Mutating a nanobody against a bacterial carboxymuconolactone decarboxylase family protein

The target, a carboxymuconolactone decarboxylase family protein: MECRPDLLAANWAKTKATLFAGRLPLTTKVLMGVVVSAVRGSTGTLAPFLRLLISRADVGRPVLAAVMENRLDDPALSPVEGAVLTFARAAAADLRPSKEGLRAAGLDDEEIFEVVATVDLATSLGAFTDGLGIEPELSSP

The starting nanobody, numbered sequentially along the chain: QVQLQESGGGLVQPGGSLRLSCAASGSISDMYLVGWYRQPPGKQREWVATIIRNGVTNYADSVKGRFAISRDNAKNTVYLQMNDLKPEDTAVYYCNAFSWDGESWGQGTQVTVSS

Here is the predicted structure of the unmutated complex.
């Protein structure tokens, strides 16, 4: 039962702007969603993020295995992937990570903003959907 | 790749208990996320409970405090303990797992809660 369609529309608008637009690859941002969901124990969002990730042909089994096994220094990850996912893992654990690792990997301020926004989206979406006992719709528009 | 088979469903009175089992053809330690979903009569399939590889569990609000998901790596099985069953819990229950080979679903097991 959906009591506030305006709030659901706002969440979808934020999801679209964060995941399906911007400069970072969708696959990289969905991987962040998987990491954040796993760290925070938001299993209601972990399955939708995994479904979205699996539906994309461009993620290889070594990358998925490394992420799901919490090996974010695995050589299967590109330097950008490793840096972004390490940041997301720390942020999801409320550790307030420095952005210097992102800069060292070559991300500029706009890309770093997208990283932070993606962690925020995954965190807040997890809290919202887990609180309601639902799974979010993450299908492409 | 991974084959999942549910068992343990049946007819039970309100207030009763059942334990569902999900046996996997591959090691469940290789499955990153295992969950139970259910499809009530005439309704869409809905999420029930999930367990992550690291042991963290989560539940739909409608089953919190009554259902418990667990895994037994030695028996290669995931369980759903269902207590204080209500007519609203009547559904086909499906096991779901994610591994590096993708998402797998079992065939389902019927749970009917009726007087």

All structures and binding effects here were computed, not measured, with outcomes judged by scoring the interfaces of predicted complexes.

Round 1 made two mutations in the nanobody, Ile52Ala in CDR2 and Phe98Arg in CDR3. Ile52 had rested against the target's Thr43 and Leu46, and Phe98 against a helical patch formed by Ala47, Leu50, Arg51 and Ile54. The pair was predicted to destabilize the complex, and no reliable binding pose emerged. Alanine has little surface to offer, and arginine would bring a positive charge to a mostly nonpolar patch beside the target's Arg51, so either could have been responsible.

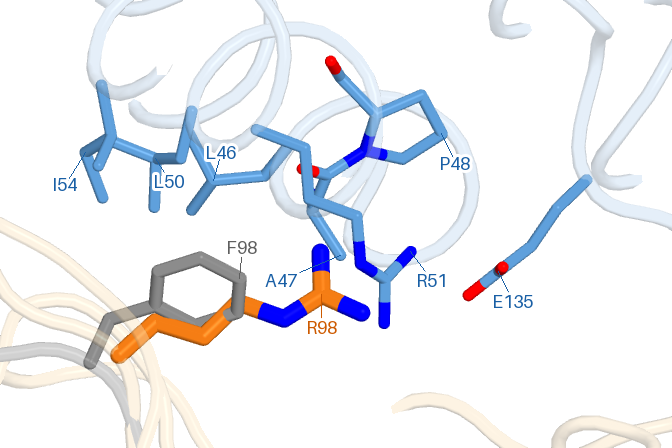
Phe98Arg, laid onto the parent's pose, near target Ala47, Leu50, Arg51 and Ile54, with the old side chain gray, the new one orange and target residues blue. Throughout, dashed lines are the polar contacts of just the one model drawn; some don't hold up in repeat predictions, and the text doesn't count them.

Round 2 returned to the starting parent with Phe98Gln and Asp101Gln. Phe98 covered the helical patch, while Asp101, also in CDR3, had no consistent partner on the target. By the score this variant was inferior, and its placement was uncertain. Glutamine is uncharged, which hints that simply trading the ring for a polar group may be costly.

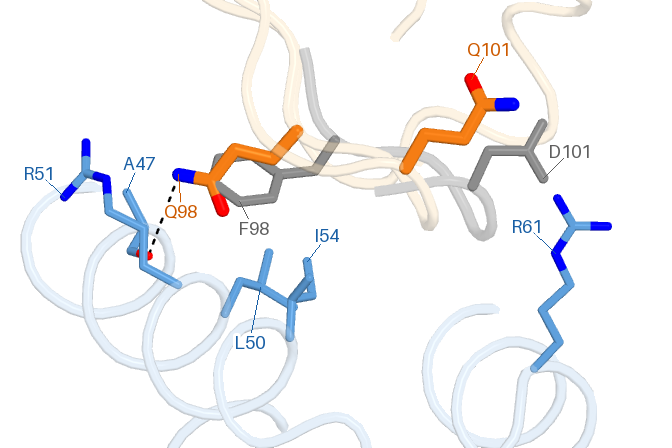
Phe98Gln and Asp101Gln with target Ala47, Leu50, Arg51, Ile54 and Arg61.

Tyr32Arg and Ile52Thr came in round 3. In CDR1, Tyr32 had leaned on the target's Met68, and Ile52 had contacted Thr43 and Leu46. The mutations were predicted to destabilize the complex, leaving no trustworthy pose. Both put polar groups where the parent met hydrophobic side chains, a plausible source of the loss.

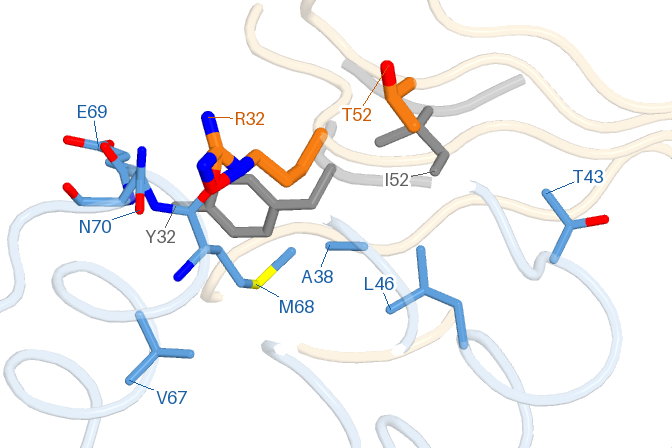
Tyr32Arg and Ile52Thr among target Thr43, Leu46, Met68 and Glu69.

Round 4 combined Ile52Met with Phe98Asn, replacing the side chains that lay on the target's Thr43 and Leu46 and on its helical patch. The result was inferior by the score and could not be placed with confidence. Methionine is still hydrophobic, so the small, polar asparagine is the likelier suspect, though neither was tested alone.

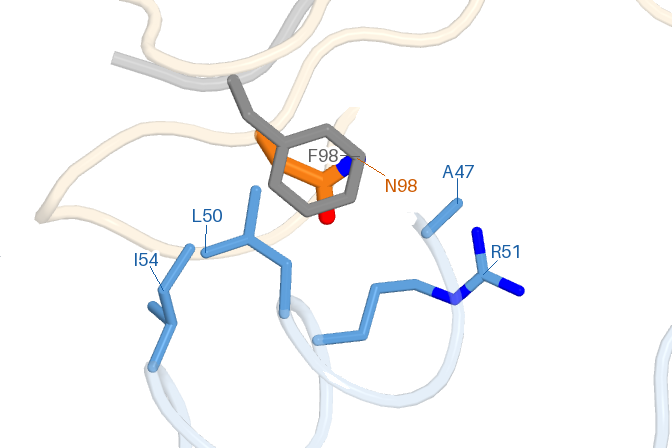
Phe98Asn beside target Ala47, Leu50, Arg51 and Ile54.

In round 5 the mutations were Leu33His and Glu103Phe. Leu33 in CDR1 had nestled against the target's Leu46, Ala47 and Leu50, and Glu103 in CDR3 had formed a salt bridge with Arg51. The prediction was a destabilized complex with no dependable pose. Histidine may be too polar for that spot, and phenylalanine cannot pair with a positive charge as glutamate does.

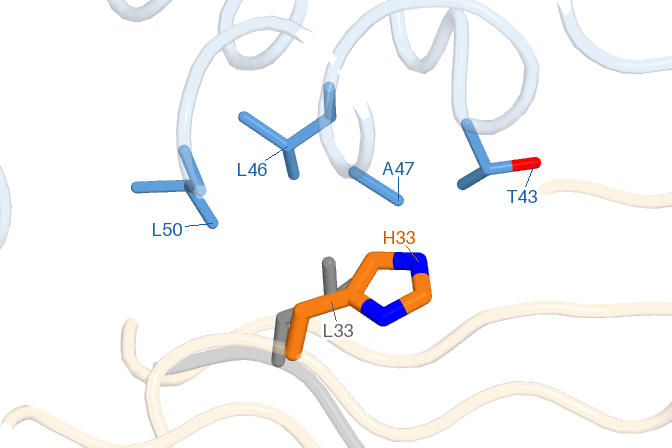
Leu33His near target Thr43, Leu46, Ala47 and Leu50.

Round 6 tried Tyr32Thr and Asn96Thr. Tyr32 had touched the target's Met68, whereas Asn96 in CDR3 only grazed Arg51. This design was inferior to the parent by the score, again without a settled pose. Threonine at position 32 may have offered too little nonpolar surface to the methionine.

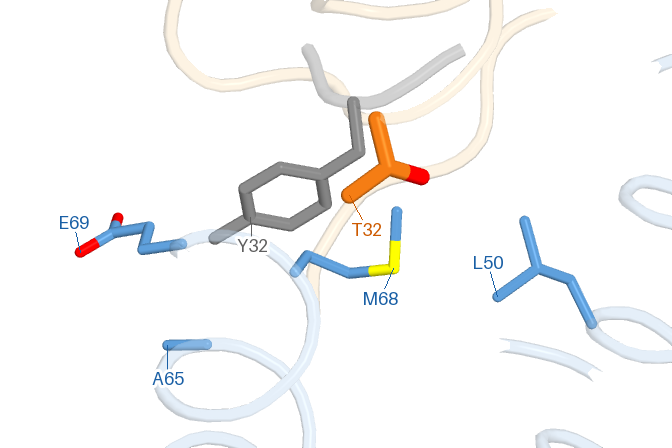
Tyr32Thr with target Leu50, Ala65, Met68 and Glu69.

Round 7 introduced Leu33Tyr and Thr50Ala. Leu33 had sat on the target's Leu46, Ala47 and Leu50, and Thr50 in CDR2 on Thr43. Together they were predicted to stabilize the complex, and this design became the parent. Tyr33 kept Leu46 and Ala47, gave up Leu50 and gained a hydrogen bond to the target's Glu135, while Ala50 still touched Thr43. The nanobody's Tyr32 also reached Val34, Ala38 and Leu46, although its Arg53 lost a salt bridge to Glu69. Tyrosine probably suits a site where nonpolar surface lies near a carboxylate, and the smaller alanine may have made room for it.

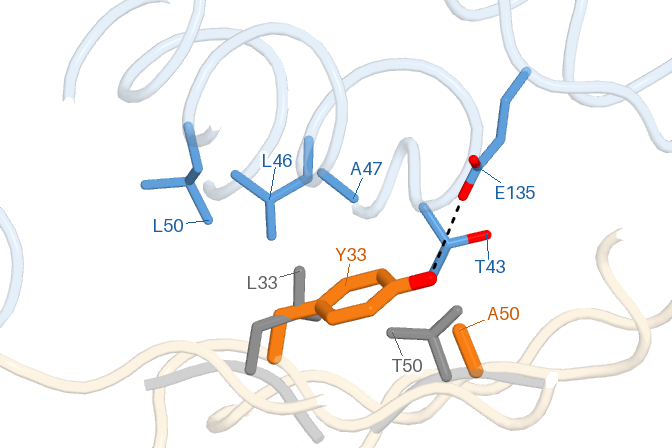
Leu33Tyr and Thr50Ala with target Thr43, Leu46, Ala47, Leu50 and Glu135.

Round 8 added Tyr59Leu and Glu103Ile to the new parent. Tyr59 in CDR2 had just brushed the target's Gly133, and Glu103 still paired with Arg51. The variant was far inferior by the score, and no credible pose was found. Losing the salt bridge is the simplest explanation, although Tyr59 might also help support the nanobody's own fold.

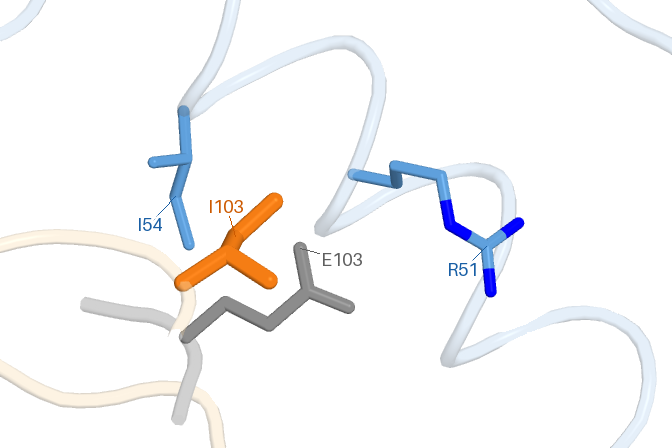
Glu103Ile next to target Arg51 and Ile54.

Round 9 tested Tyr33Trp with Ala50Gly. Tyr33 had spanned the target's Leu46, Ala47 and Glu135, and Ala50 had met Thr43. These mutations were predicted to destabilize the complex severely, and the pose became unreliable. Tryptophan is bulkier and lacks the hydroxyl, while glycine removes a methyl contact and may loosen the backbone.

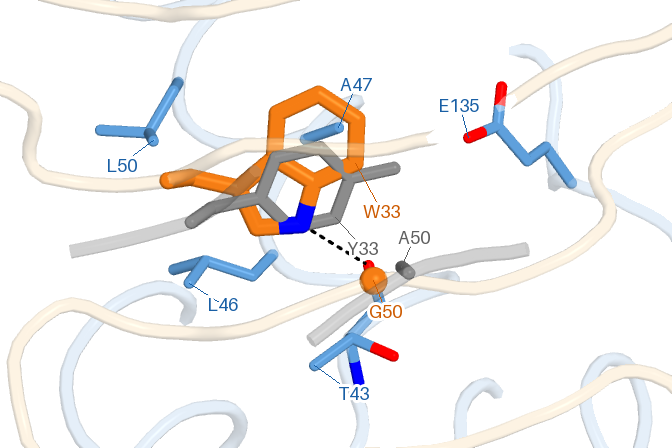
Tyr33Trp and Ala50Gly near target Thr43, Leu46, Ala47 and Glu135.

Tyr33Trp appeared again in round 10, this time with Phe98Met. Tyr33 had supplied a hydrogen bond to the target's Glu135, and Phe98 had covered the helical patch. The score rated the variant inferior, though it did bind in the model, in a shifted pose. Trp33 retained Leu46 and Ala47 without the hydrogen bond, and Met98 touched the same residues as phenylalanine had. The nanobody's Tyr32 exchanged Val34, Ala38 and Leu46 for Leu64, its Trp47 reached Thr43, and its Arg53 regained Glu69. A nonpolar residue at position 98 could evidently preserve the packing, so the cost may have come from the missing hydrogen bond or the shift.

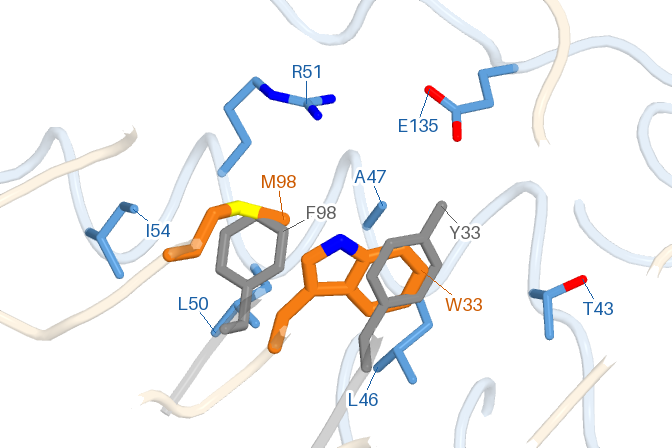
Phe98Met and Tyr33Trp with target Leu46, Ala47, Leu50, Arg51, Ile54 and Glu135.

Round 11 brought Asp101Ser and Glu103Gln. In this parent both acids formed salt bridges, Asp101 with the target's Arg61 and Glu103 with Arg51. Strong destabilization of the complex was predicted, with no clear pose. Glutamine nearly matches glutamate in shape, which points to charge as the issue, but the two bridges were removed together.

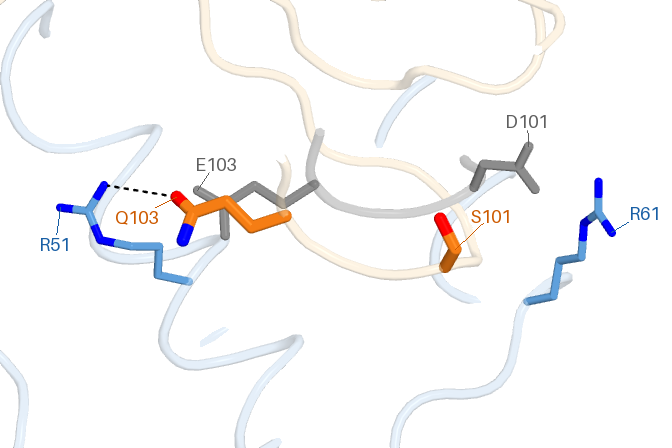
Glu103Gln and Asp101Ser with target Arg51 and Arg61.

Round 12 paired Ala50Lys with Asp101Ser. Ala50 had lain against the target's Thr43, and Asp101 had engaged Arg61. This combination proved far inferior by the score and gave no convincing pose. A long, charged lysine may not fit where alanine did, and serine again gave up a salt bridge.

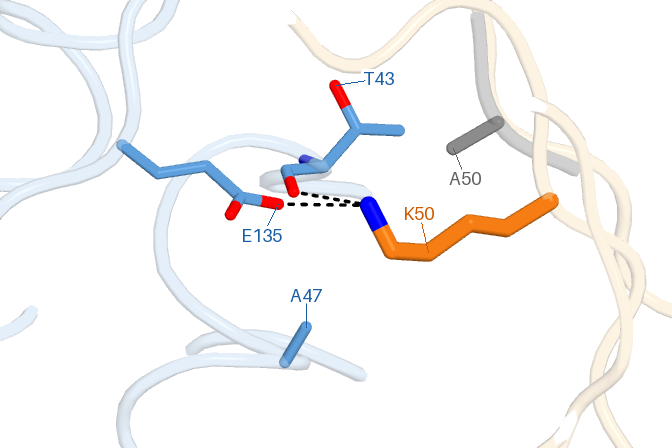
Ala50Lys near target Thr43, Ala47 and Glu135.

For round 13 the mutations were Val56Leu and Phe98Lys. Val56 in CDR2 had touched Gly41 in a target loop, and Phe98 the helical patch. The pair was predicted to destabilize the complex greatly, and the nanobody could not be reliably positioned. Leucine is a modest change, whereas lysine, like the polar residues tried earlier at position 98, probably matched the patch poorly.

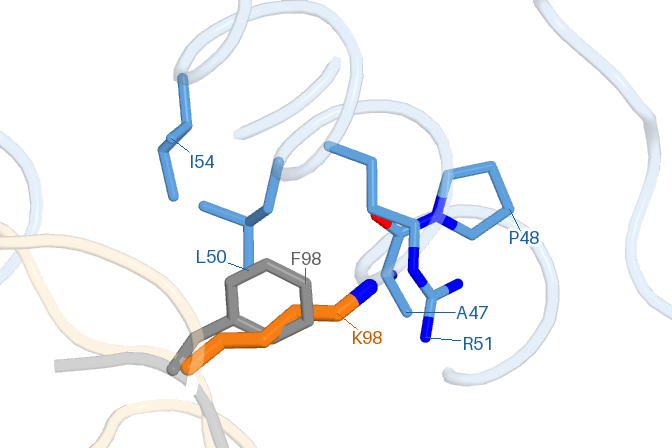
Phe98Lys, laid onto the parent's pose, by target Ala47, Leu50, Arg51 and Ile54.

Round 14 made Tyr32Ile and Val56Arg. Tyr32 had by now contacted the target's Val34, Ala38, Leu46, Leu50 and Met68, and Val56 had touched Gly41. The design was far superior by the score and took over as the parent. Ile32 rested on Leu46 and Met68, while Arg56 kept Gly41 and added a hydrogen bond to the backbone of the target's Arg40. The nanobody's Trp47 gained a hydrogen bond to Glu135, and its Asn58 switched from the side chain of Asp130 to the backbone. A compact hydrophobe at position 32 may have allowed better seating despite touching less, but the credit cannot be divided between the mutations.

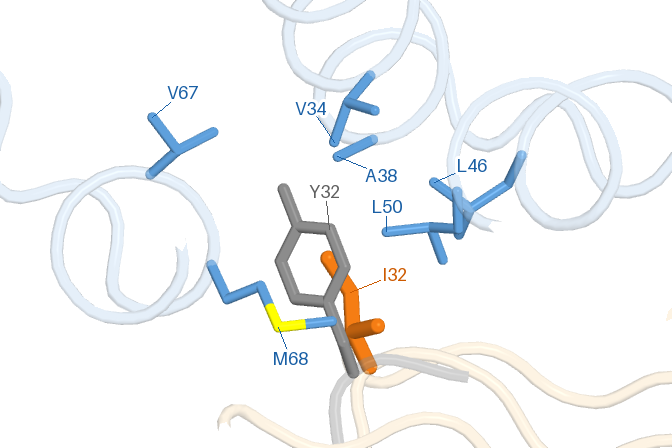
Tyr32Ile among target Val34, Ala38, Leu46, Leu50 and Met68.

Round 15 applied Arg56Lys and Thr57Ala to that parent. Arg56 had engaged the target's Arg40 backbone and Gly41, and its neighbor Thr57 had only skimmed Thr43. The score was essentially unchanged, so the parent was retained. Lys56 kept Gly41 but lost the hydrogen bond, Ala57 remained marginal, and Ile32 picked up the target's Ala38. That hydrogen bond therefore seems dispensable, at least in this combination.

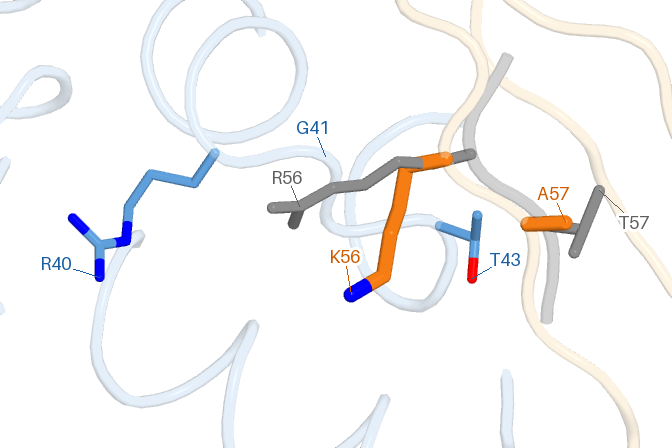
Arg56Lys and Thr57Ala with target Arg40, Gly41 and Thr43.

Round 16 tried Asn96Asp and Glu103Ile. Both old residues held the target's Arg51, Asn96 now through a hydrogen bond and Glu103 through its salt bridge. The mutations were predicted to destabilize the complex sharply, and no firm pose remained. An acid at position 96 apparently could not stand in for the one at 103, perhaps because aspartate is short and differently placed.

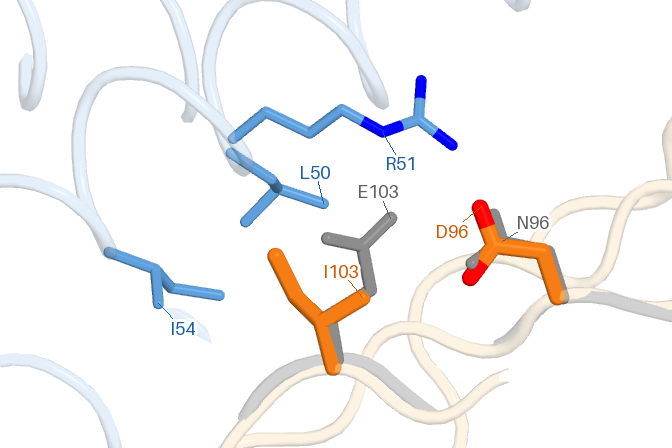
Glu103Ile and Asn96Asp, laid onto the parent's pose, near target Leu50, Arg51 and Ile54.

The best design overall came from round 14 and carried Tyr32Ile, Leu33Tyr, Thr50Ala and Val56Arg. It was far superior to the start by the score, with a confidently predicted interface.

Its sequence: QVQLQESGGGLVQPGGSLRLSCAASGSISDMIYVGWYRQPPGKQREWVAAIIRNGRTNYADSVKGRFAISRDNAKNTVYLQMNDLKPEDTAVYYCNAFSWDGESWGQGTQVTVSS

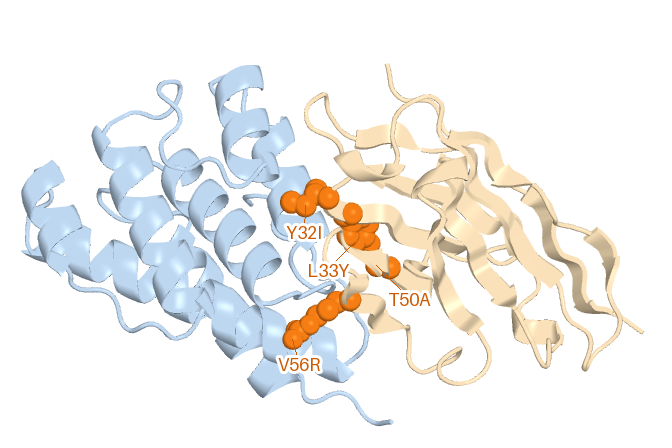
The final complex, with the target pale blue, the nanobody pale orange and side chains that differ from the start as orange spheres.

For this target, the predictions favor nonpolar cover over the helical surface from Leu46 to Ile54 and over Met68, supplied by the nanobody's Phe98, Tyr33, Ile32 and Ile52. They also favor polar partners for two charged target residues: Arg51, held by the nanobody's Glu103, Asn96 and framework Tyr37, and Glu135, held by Tyr33, Tyr37 and framework Trp47. Near the target's Gly41 and Thr43, a small alanine suited nanobody position 50, arginine or lysine served at 56, and Asn58 linked Thr43 with the backbone of Asp130.

The predictions argue against polar or charged side chains at nanobody positions 32 and 98, histidine or tryptophan at 33, glycine or lysine at 50, replacing Ile52, and removing the negative charge at 103 or 101. Every mutation was tested as half of a pair, so these preferences remain inferences, best supported where they recurred, at Phe98 and Glu103.